Target, a GAF domain-containing protein from Bacillaceae: MKKSDFLDGLRLEIGLAYDYAENKDDFMVRVLKTIHAINKKKVILTIHSYNQGEYTLSYALGMKGLSKEEEELGRGFLFINRLKAVTYVRKNRDHVLFLPLYEEGEAAYVITIKLIGIDYEFTKQDMIFADELIHFIESKRSSF

Starting nanobody, numbered sequentially along the chain: EVQLVESGGGLVQAGGSLRLSCVASGITISNKNMAWYRQPPGNERDWVATIIFEYAIYADSVKGRFTVSRDNAKNTLYLQMNSLEPEDTATYYCWDDKNKIWGQGTLVTVSS

Computed backbone of the complex, before any changes:
Amino acid sequence: MKKSDFLDGLRLEIGLAYDYAENKDDFMVRVLKTIHAINKKKVILTIHSYNQGEYTLSYALGMKGLSKEEEELGRGFLFINRLKAVTYVRKNRDHVLFLPLYEEGEAAYVITIKLIGIDYEFTKQDMIFADELIHFIESKRSSF
Amino acid sequence: EVQLVESGGGLVQAGGSLRLSCVASGITISNKNMAWYRQPPGNERDWVATIIFEYAIYADSVKGRFTVSRDNAKNTLYLQMNSLEPEDTATYYCWDDKNKIWGQGTLVTVSS
Repeated sequence: MKKSDFLDGLRLEIGLAYDYAENKDDFMVRVLKTIHAINKKKVILTIHSYNQGEYTLSYALGMKGLSKEEEELGRGFLFINRLKAVTYVRKNRDHVLFLPLYEEGEAAYVITIKLIGIDYEFTKQDMIFADELIHFIESKRSSF
Repeated sequence: EVQLVESGGGLVQAGGSLRLSCVASGITISNKNMAWYRQPPGNERDWVATIIFEYAIYADSVKGRFTVSRDNAKNTLYLQMNSLEPEDTATYYCWDDKNKIWGQGTLVTVSS
């Protein structure tokens, strides 16, 4: 499968998640499940949310059991990154993408995607797509 | 009581290197979200680098030149600064996100 076909498919699936979602929180859970379905064995996903001055783990999908690291990545990111930008970091074969979602100019959520034991480099085009994807998610979320 | 104490600042010529240390007491820094900030003279505090577990995130202005790390046995956060430029002149602070604690700062002056 070409990367472009995969990305188009992912966007379509997120649109369907919006169509079935009952509210903003349900939509976010459905988005996370959609992304996780790409490769359940090597993908760990969390959603951290901001409520009344606190950043908390709202939802998680992944391999059996979250490590302390996986529970904390998104909270740490939300604290330091007031920039409205997708961020990528790598350690060896492990990759982490932070996809921040903003509401009223404040970061409301971050989707954290950890890819485990993957031998490839994220390109500038991959980051552009991730940015477009998060904006699409934000647009649909704002319609609730 | 939680304290963060920075050290390692000083006067250095452009192109030089320094390693800053931030020794923590009253908390264990392993696995904590910690950061380095800097305040240039007459300016606001700017984010420099963050470490979340083993992952490091850097401001664009220091990427490739600065490295954040920690030594859990010494309960110490480090900032290795290479290829220093006059624009890096600032007071450098470490920050503990969980407890909302700043260190006292350490002054770095980079001369041409």

All structures and binding outcomes here were computed, with no experimental measurements behind them.

## Trial 1

I52->P replaced a CDR2 isoleucine that rested against L73 and G76 on a target helix. The mutation was predicted to make the nanobody bind worse, and the starting design remained the template. No reliable pose emerged. Proline probably covered the helix less well and may have strained the loop.

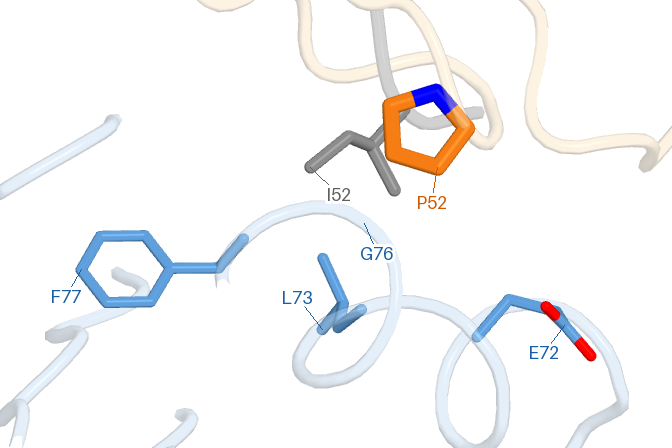
I52->P beside target E72, L73, G76 and F77, with the old side chain gray, the new one orange and target residues blue. Here and below, any dashes link polar atoms that lie close in one sampled model; only those that persist from model to model count as bonds in the text.

## Trial 2

I52->A/Y55->Q/I57->P altered CDR2, where I52 touched target L73 and G76, Y55 lay across target L73, V89, R90, K91 and V96, and I57 met target V89. The variant was expected to bind far more weakly than the template. Its position on the target was uncertain, plausibly because so much hydrophobic surface was removed at once.

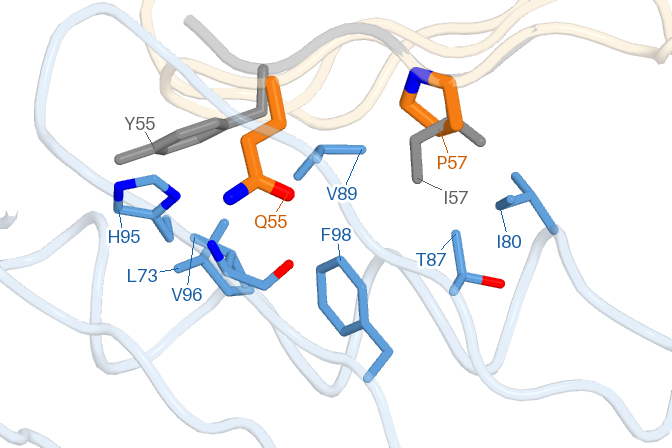
Y55->Q/I57->P laid onto the template pose, near target L73, I80, V89 and V96.

## Trial 3

Y55->D/I57->R/D97->S changed the two CDR2 residues facing target V89, along with a CDR3 aspartate that formed a salt bridge with target R75 and touched target F79. In the prediction, this sequence bound much more loosely and had no dependable pose. Charges at binder positions 55 and 57 may have been costly to bury, although neither was tested alone.

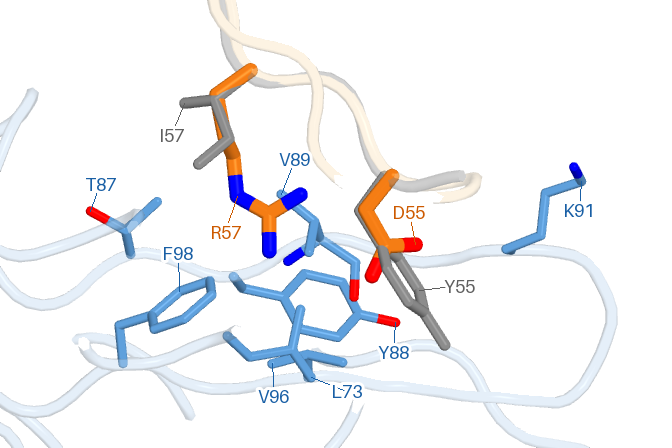
Y55->D/I57->R laid onto the template pose, near target L73, V89, K91 and V96.

## Trial 4

Y55->R/A56->H/I57->A rewrote consecutive CDR2 residues around target V89, which Y55 and I57 contacted and A56 only grazed. The modelled binder adhered far worse than the template and could not be placed with confidence. Losing both the aromatic ring and the isoleucine probably left the target's hydrophobic strand residues poorly covered.

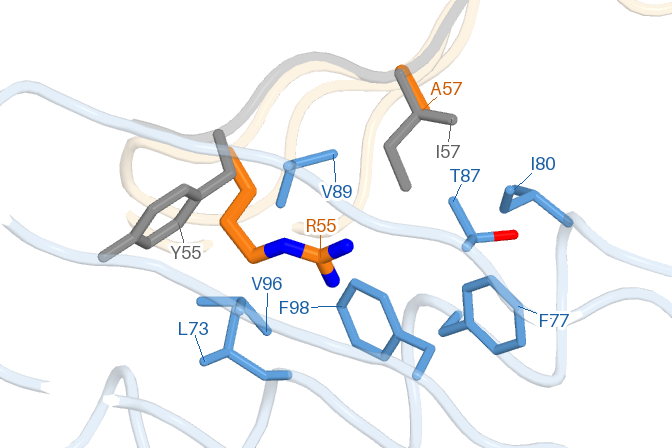
Y55->R/I57->A laid onto the template pose, near target L73, I80, V89 and V96.

## Trial 5

D97->F put an aromatic ring in place of the CDR3 aspartate that paired with target R75 and touched target F79. The change hurt predicted binding, and no trustworthy pose resulted. Phenylalanine could not keep the salt bridge, but its bulk beside target F79 may equally have been the problem.

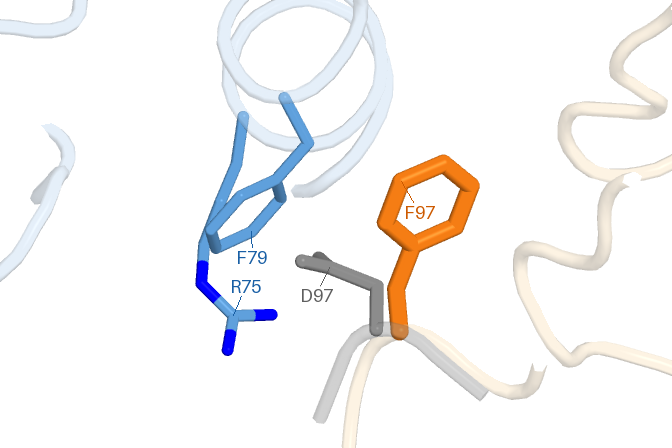
D97->F beside target R75 and F79.

## Trial 6

T50->K/F53->T replaced a CDR2 threonine touching target I80 and a phenylalanine lying against target K68, E69 and E72. Together the mutations made computed binding worse, leaving the pose unresolved. A long, charged lysine may have suited the nonpolar target I80 poorly, but its effect could not be separated from the loss of the ring.

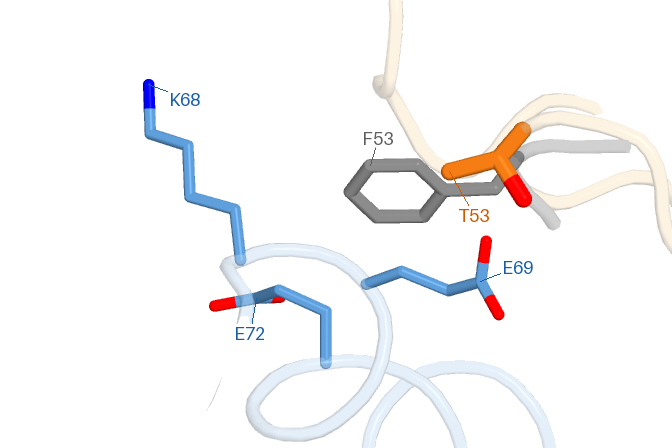
F53->T laid onto the template pose, near target K68, E69 and E72.

## Trial 7

Y55->H/D97->N changed the CDR2 tyrosine spanning target L73, V89, R90, K91 and V96, and neutralized the CDR3 partner of target R75. The variant was expected to bind far more weakly, and its placement was unreliable. Histidine, being smaller and more polar, may have filled the tyrosine's site inadequately.

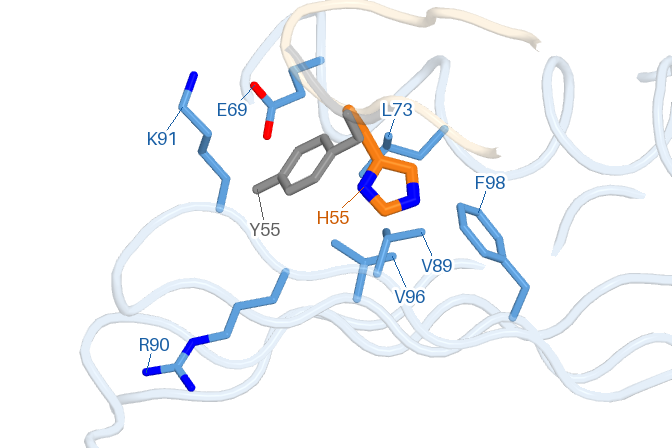
Y55->H laid onto the template pose, near target L73, V89, R90, K91 and V96.

## Trial 8

F53->V/W95->L/D97->N replaced the CDR2 ring beside target K68, E69 and E72, a CDR3 tryptophan touching target F79, and the aspartate paired with target R75. This sequence bound more tightly in the prediction and became the template.

Binder V53 retained contact with target E69 and binder N97 with target F79, while L95 made no consistent contact. Binder E54 now sat near the like-charged target D94. These contacts did not explain the gain, and no single mutation could be credited. The salt bridge to target R75 was evidently dispensable here, which pointed to Y55->H as the likelier liability in trial 7.

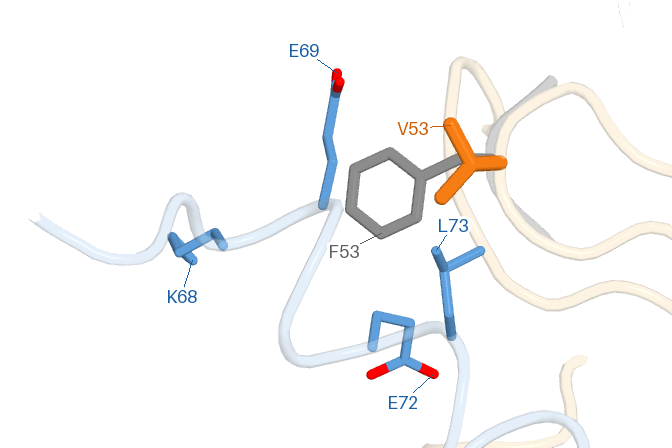
F53->V beside target K68, E69, E72 and L73.

## Trial 9

I57->F enlarged a CDR2 residue that, in the new template, touched I80 in a target loop. The binder was predicted to adhere far worse than the template, and no credible pose was found. Since both side chains are hydrophobic, shape was the probable cause, with the rigid ring unable to fit where isoleucine had.

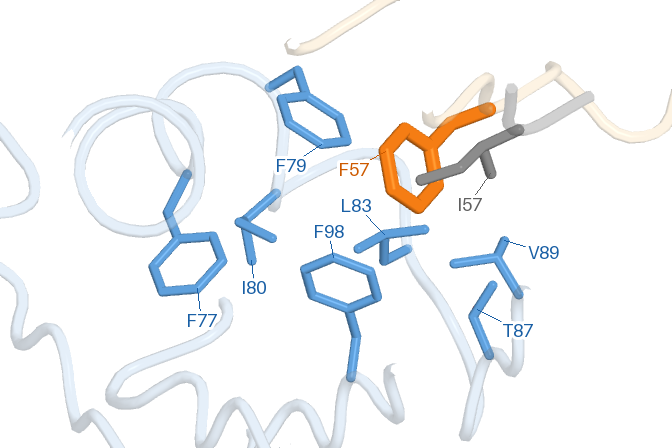
I57->F among target F77, I80, T87, V89 and F98.

## Trial 10

T50->R/E54->K/Y55->F altered the CDR2 threonine at target I80, the glutamate near target K91 and D94, and the tyrosine lying across the target strands. The change severely hurt modelled binding and left no clear pose. Added positive charge beside target I80 and K91 may have outweighed any attraction to target D94. Whether the tyrosine hydroxyl mattered remained open.

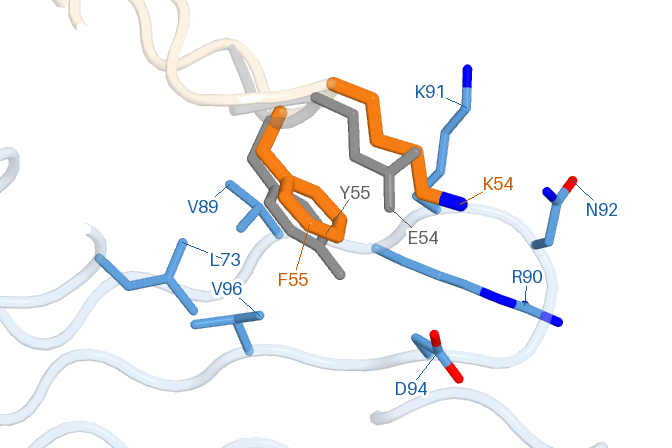
E54->K/Y55->F laid onto the template pose, near target V89, R90, K91 and D94.

## Trial 11

Y55->V/I57->V/N97->Q shortened the CDR2 residues covering target L73, V89, V96 and I80, and lengthened the CDR3 amide beside target F79. The mutations made predicted binding far worse, with no settled pose. The valines preserved hydrophobicity but may have been too short to reach their partners.

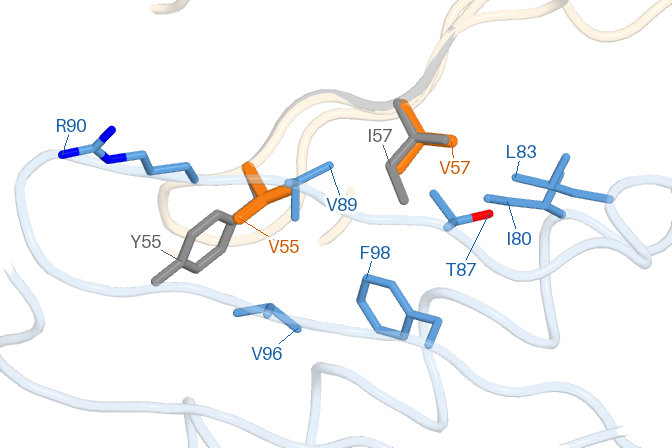
Y55->V/I57->V laid onto the template pose, near target I80, T87, V89 and V96.

## Trial 12

V53->Y returned an aromatic ring to the CDR2 position touching target E69. The variant was expected to bind far more weakly than the template, and its pose was indeterminate. The starting design had accommodated phenylalanine here, so the hydroxyl or the changed CDR3 background may have made a ring harder to fit.

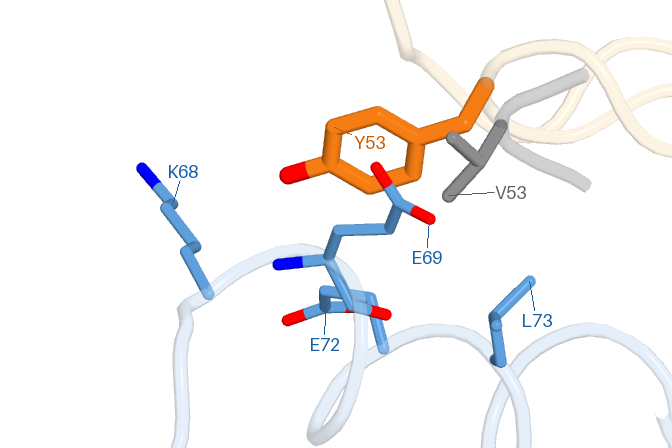
V53->Y beside target K68, E69, E72 and L73.

## Trial 13

I52->H replaced the CDR2 isoleucine, which by then nestled against target E72, L73, G76 and F77. The sequence bound much more loosely in the computation and yielded no reliable complex. Target G76, lacking a side chain, leaves a hollow on the helix that isoleucine probably filled better than a flat, polar ring.

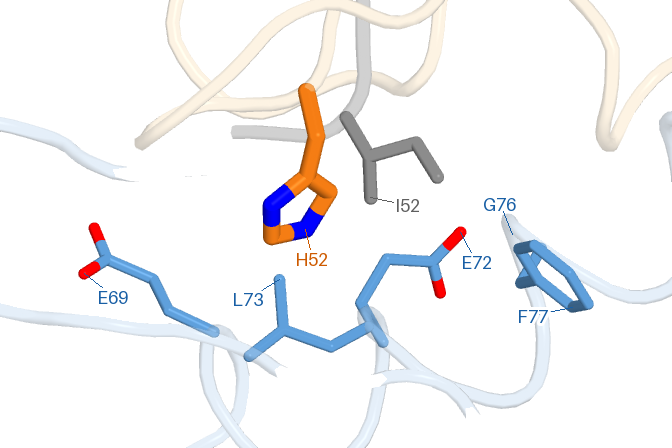
I52->H laid onto the template pose, near target E72, L73, G76 and F77.

## Trial 14

V53->L extended the CDR2 side chain at target E69 by one carbon. The modelled binder held the target far worse than the template did, and its placement was doubtful. Together with trial 12, this suggested that the template favored valine's compact, beta-branched shape over longer side chains.

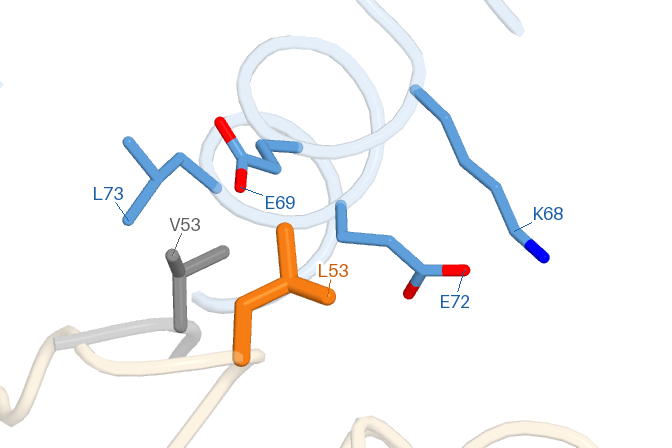
V53->L beside target K68, E69, E72 and L73.

## Trial 15

I52->G/V53->Y/L95->W removed the side chain facing target E72, L73, G76 and F77, enlarged the one at target E69, and restored tryptophan at a CDR3 position with no stable contact. The change greatly hurt predicted binding and gave no dependable pose. V53->Y alone had already caused a large loss, so little could be inferred about the other two mutations.

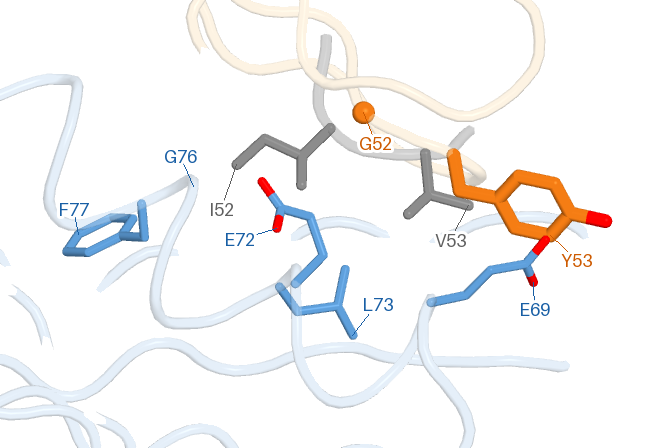
I52->G/V53->Y laid onto the template pose, near target E69, E72, L73 and G76.

## Trial 16

A56->V/N97->P changed the CDR2 alanine that brushed target V89 and the CDR3 asparagine against target F79. The pair made the nanobody bind better in the prediction, and this variant became the template.

V56 still only skimmed target V89, and P97 stayed against target F79. New contacts joined binder framework W47 to target L83, binder I57 to target T87, and binder K98 to target F79. Proline may have stiffened CDR3 while offering a compact nonpolar surface, or valine may have steadied CDR2, but neither was isolated.

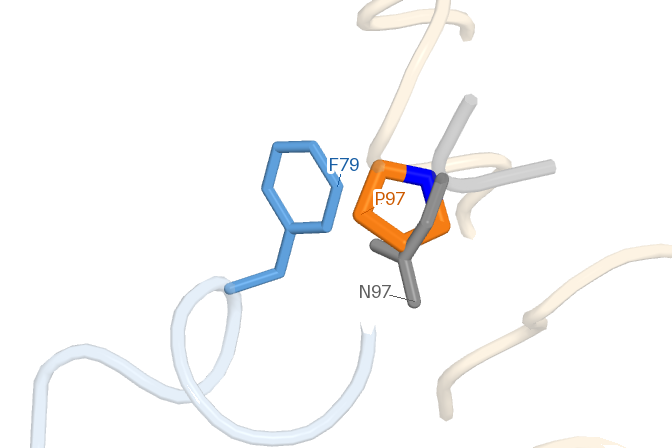
N97->P beside target F79.

## Trial 17

N33->S shortened a CDR1 residue that was hydrogen-bonded to target E72. The variant was expected to bind more tightly than the template and replaced it.

Serine kept the hydrogen bond and also touched target F79. Binder N31 gained a hydrogen bond to target E69, and binder I52 regained contact with target E72. The smaller donor probably let CDR1 settle closer to the helix and its glutamates.

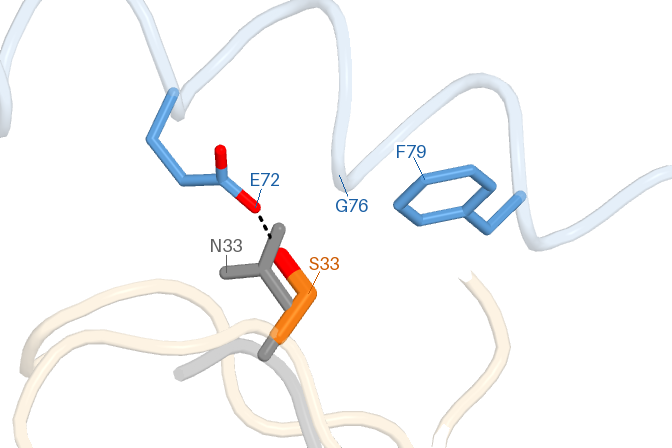
N33->S beside target E72, G76 and F79.

## Trial 18

V53->P/I57->T replaced the CDR2 valine against target E69 and E72 and the isoleucine lodged among target F77, I80, T87 and F98. In the prediction, the sequence bound far more loosely and had no convincing pose, so the template stood. Proline may have distorted the loop, or threonine may have been too small and polar for its pocket.

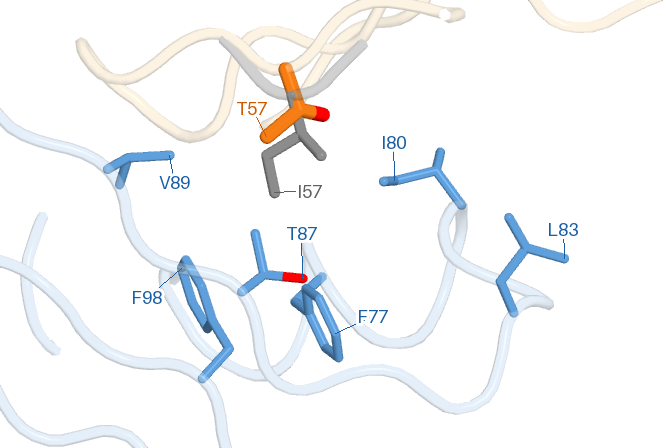
I57->T among target F77, I80, T87 and F98.

## Design implications

The best design, from trial 17, carried N33->S/F53->V/A56->V/W95->L/D97->P. It was predicted to bind far better than the starting nanobody, with moderate confidence in its interface.

Final sequence: EVQLVESGGGLVQAGGSLRLSCVASGITISNKSMAWYRQPPGNERDWVATIIVEYVIYADSVKGRFTVSRDNAKNTLYLQMNSLEPEDTATYYCLDPKNKIWGQGTLVTVSS

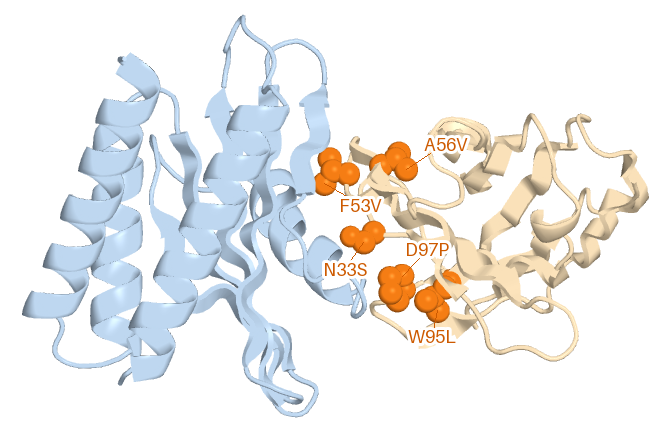
The final complex, with the target pale blue, the binder pale orange and side chains differing from the start as orange spheres.

The predictions favored a hydrophobic core built on CDR2. Binder I52 supplied a branched aliphatic side chain at target L73, G76 and F77, and I57 supplied another at target F77, I80, T87 and F98, with binder W47 and T50 also covering target I80. Binder Y55 spread a large aromatic ring over target L73, V89, R90, K91 and V96. Every variant that changed it fared far worse, though each carried other mutations.

At the edges, the predictions favored short hydrogen-bond donors at binder positions 31 and 33 for target E69 and E72, and a compact valine at 53. The final design also paired binder E54 with target K91 in a salt bridge and set binder P97 and K98 against target F79, without needing a bridge to target R75.

The substitutions to avoid, by these predictions, were proline or histidine at binder position 52, leucine or tyrosine at 53, and phenylalanine at 57 or 97. Positive charge at 50 and smaller or charged residues at 55 and 57 also appeared unfavorable, on the weaker evidence of combined mutations.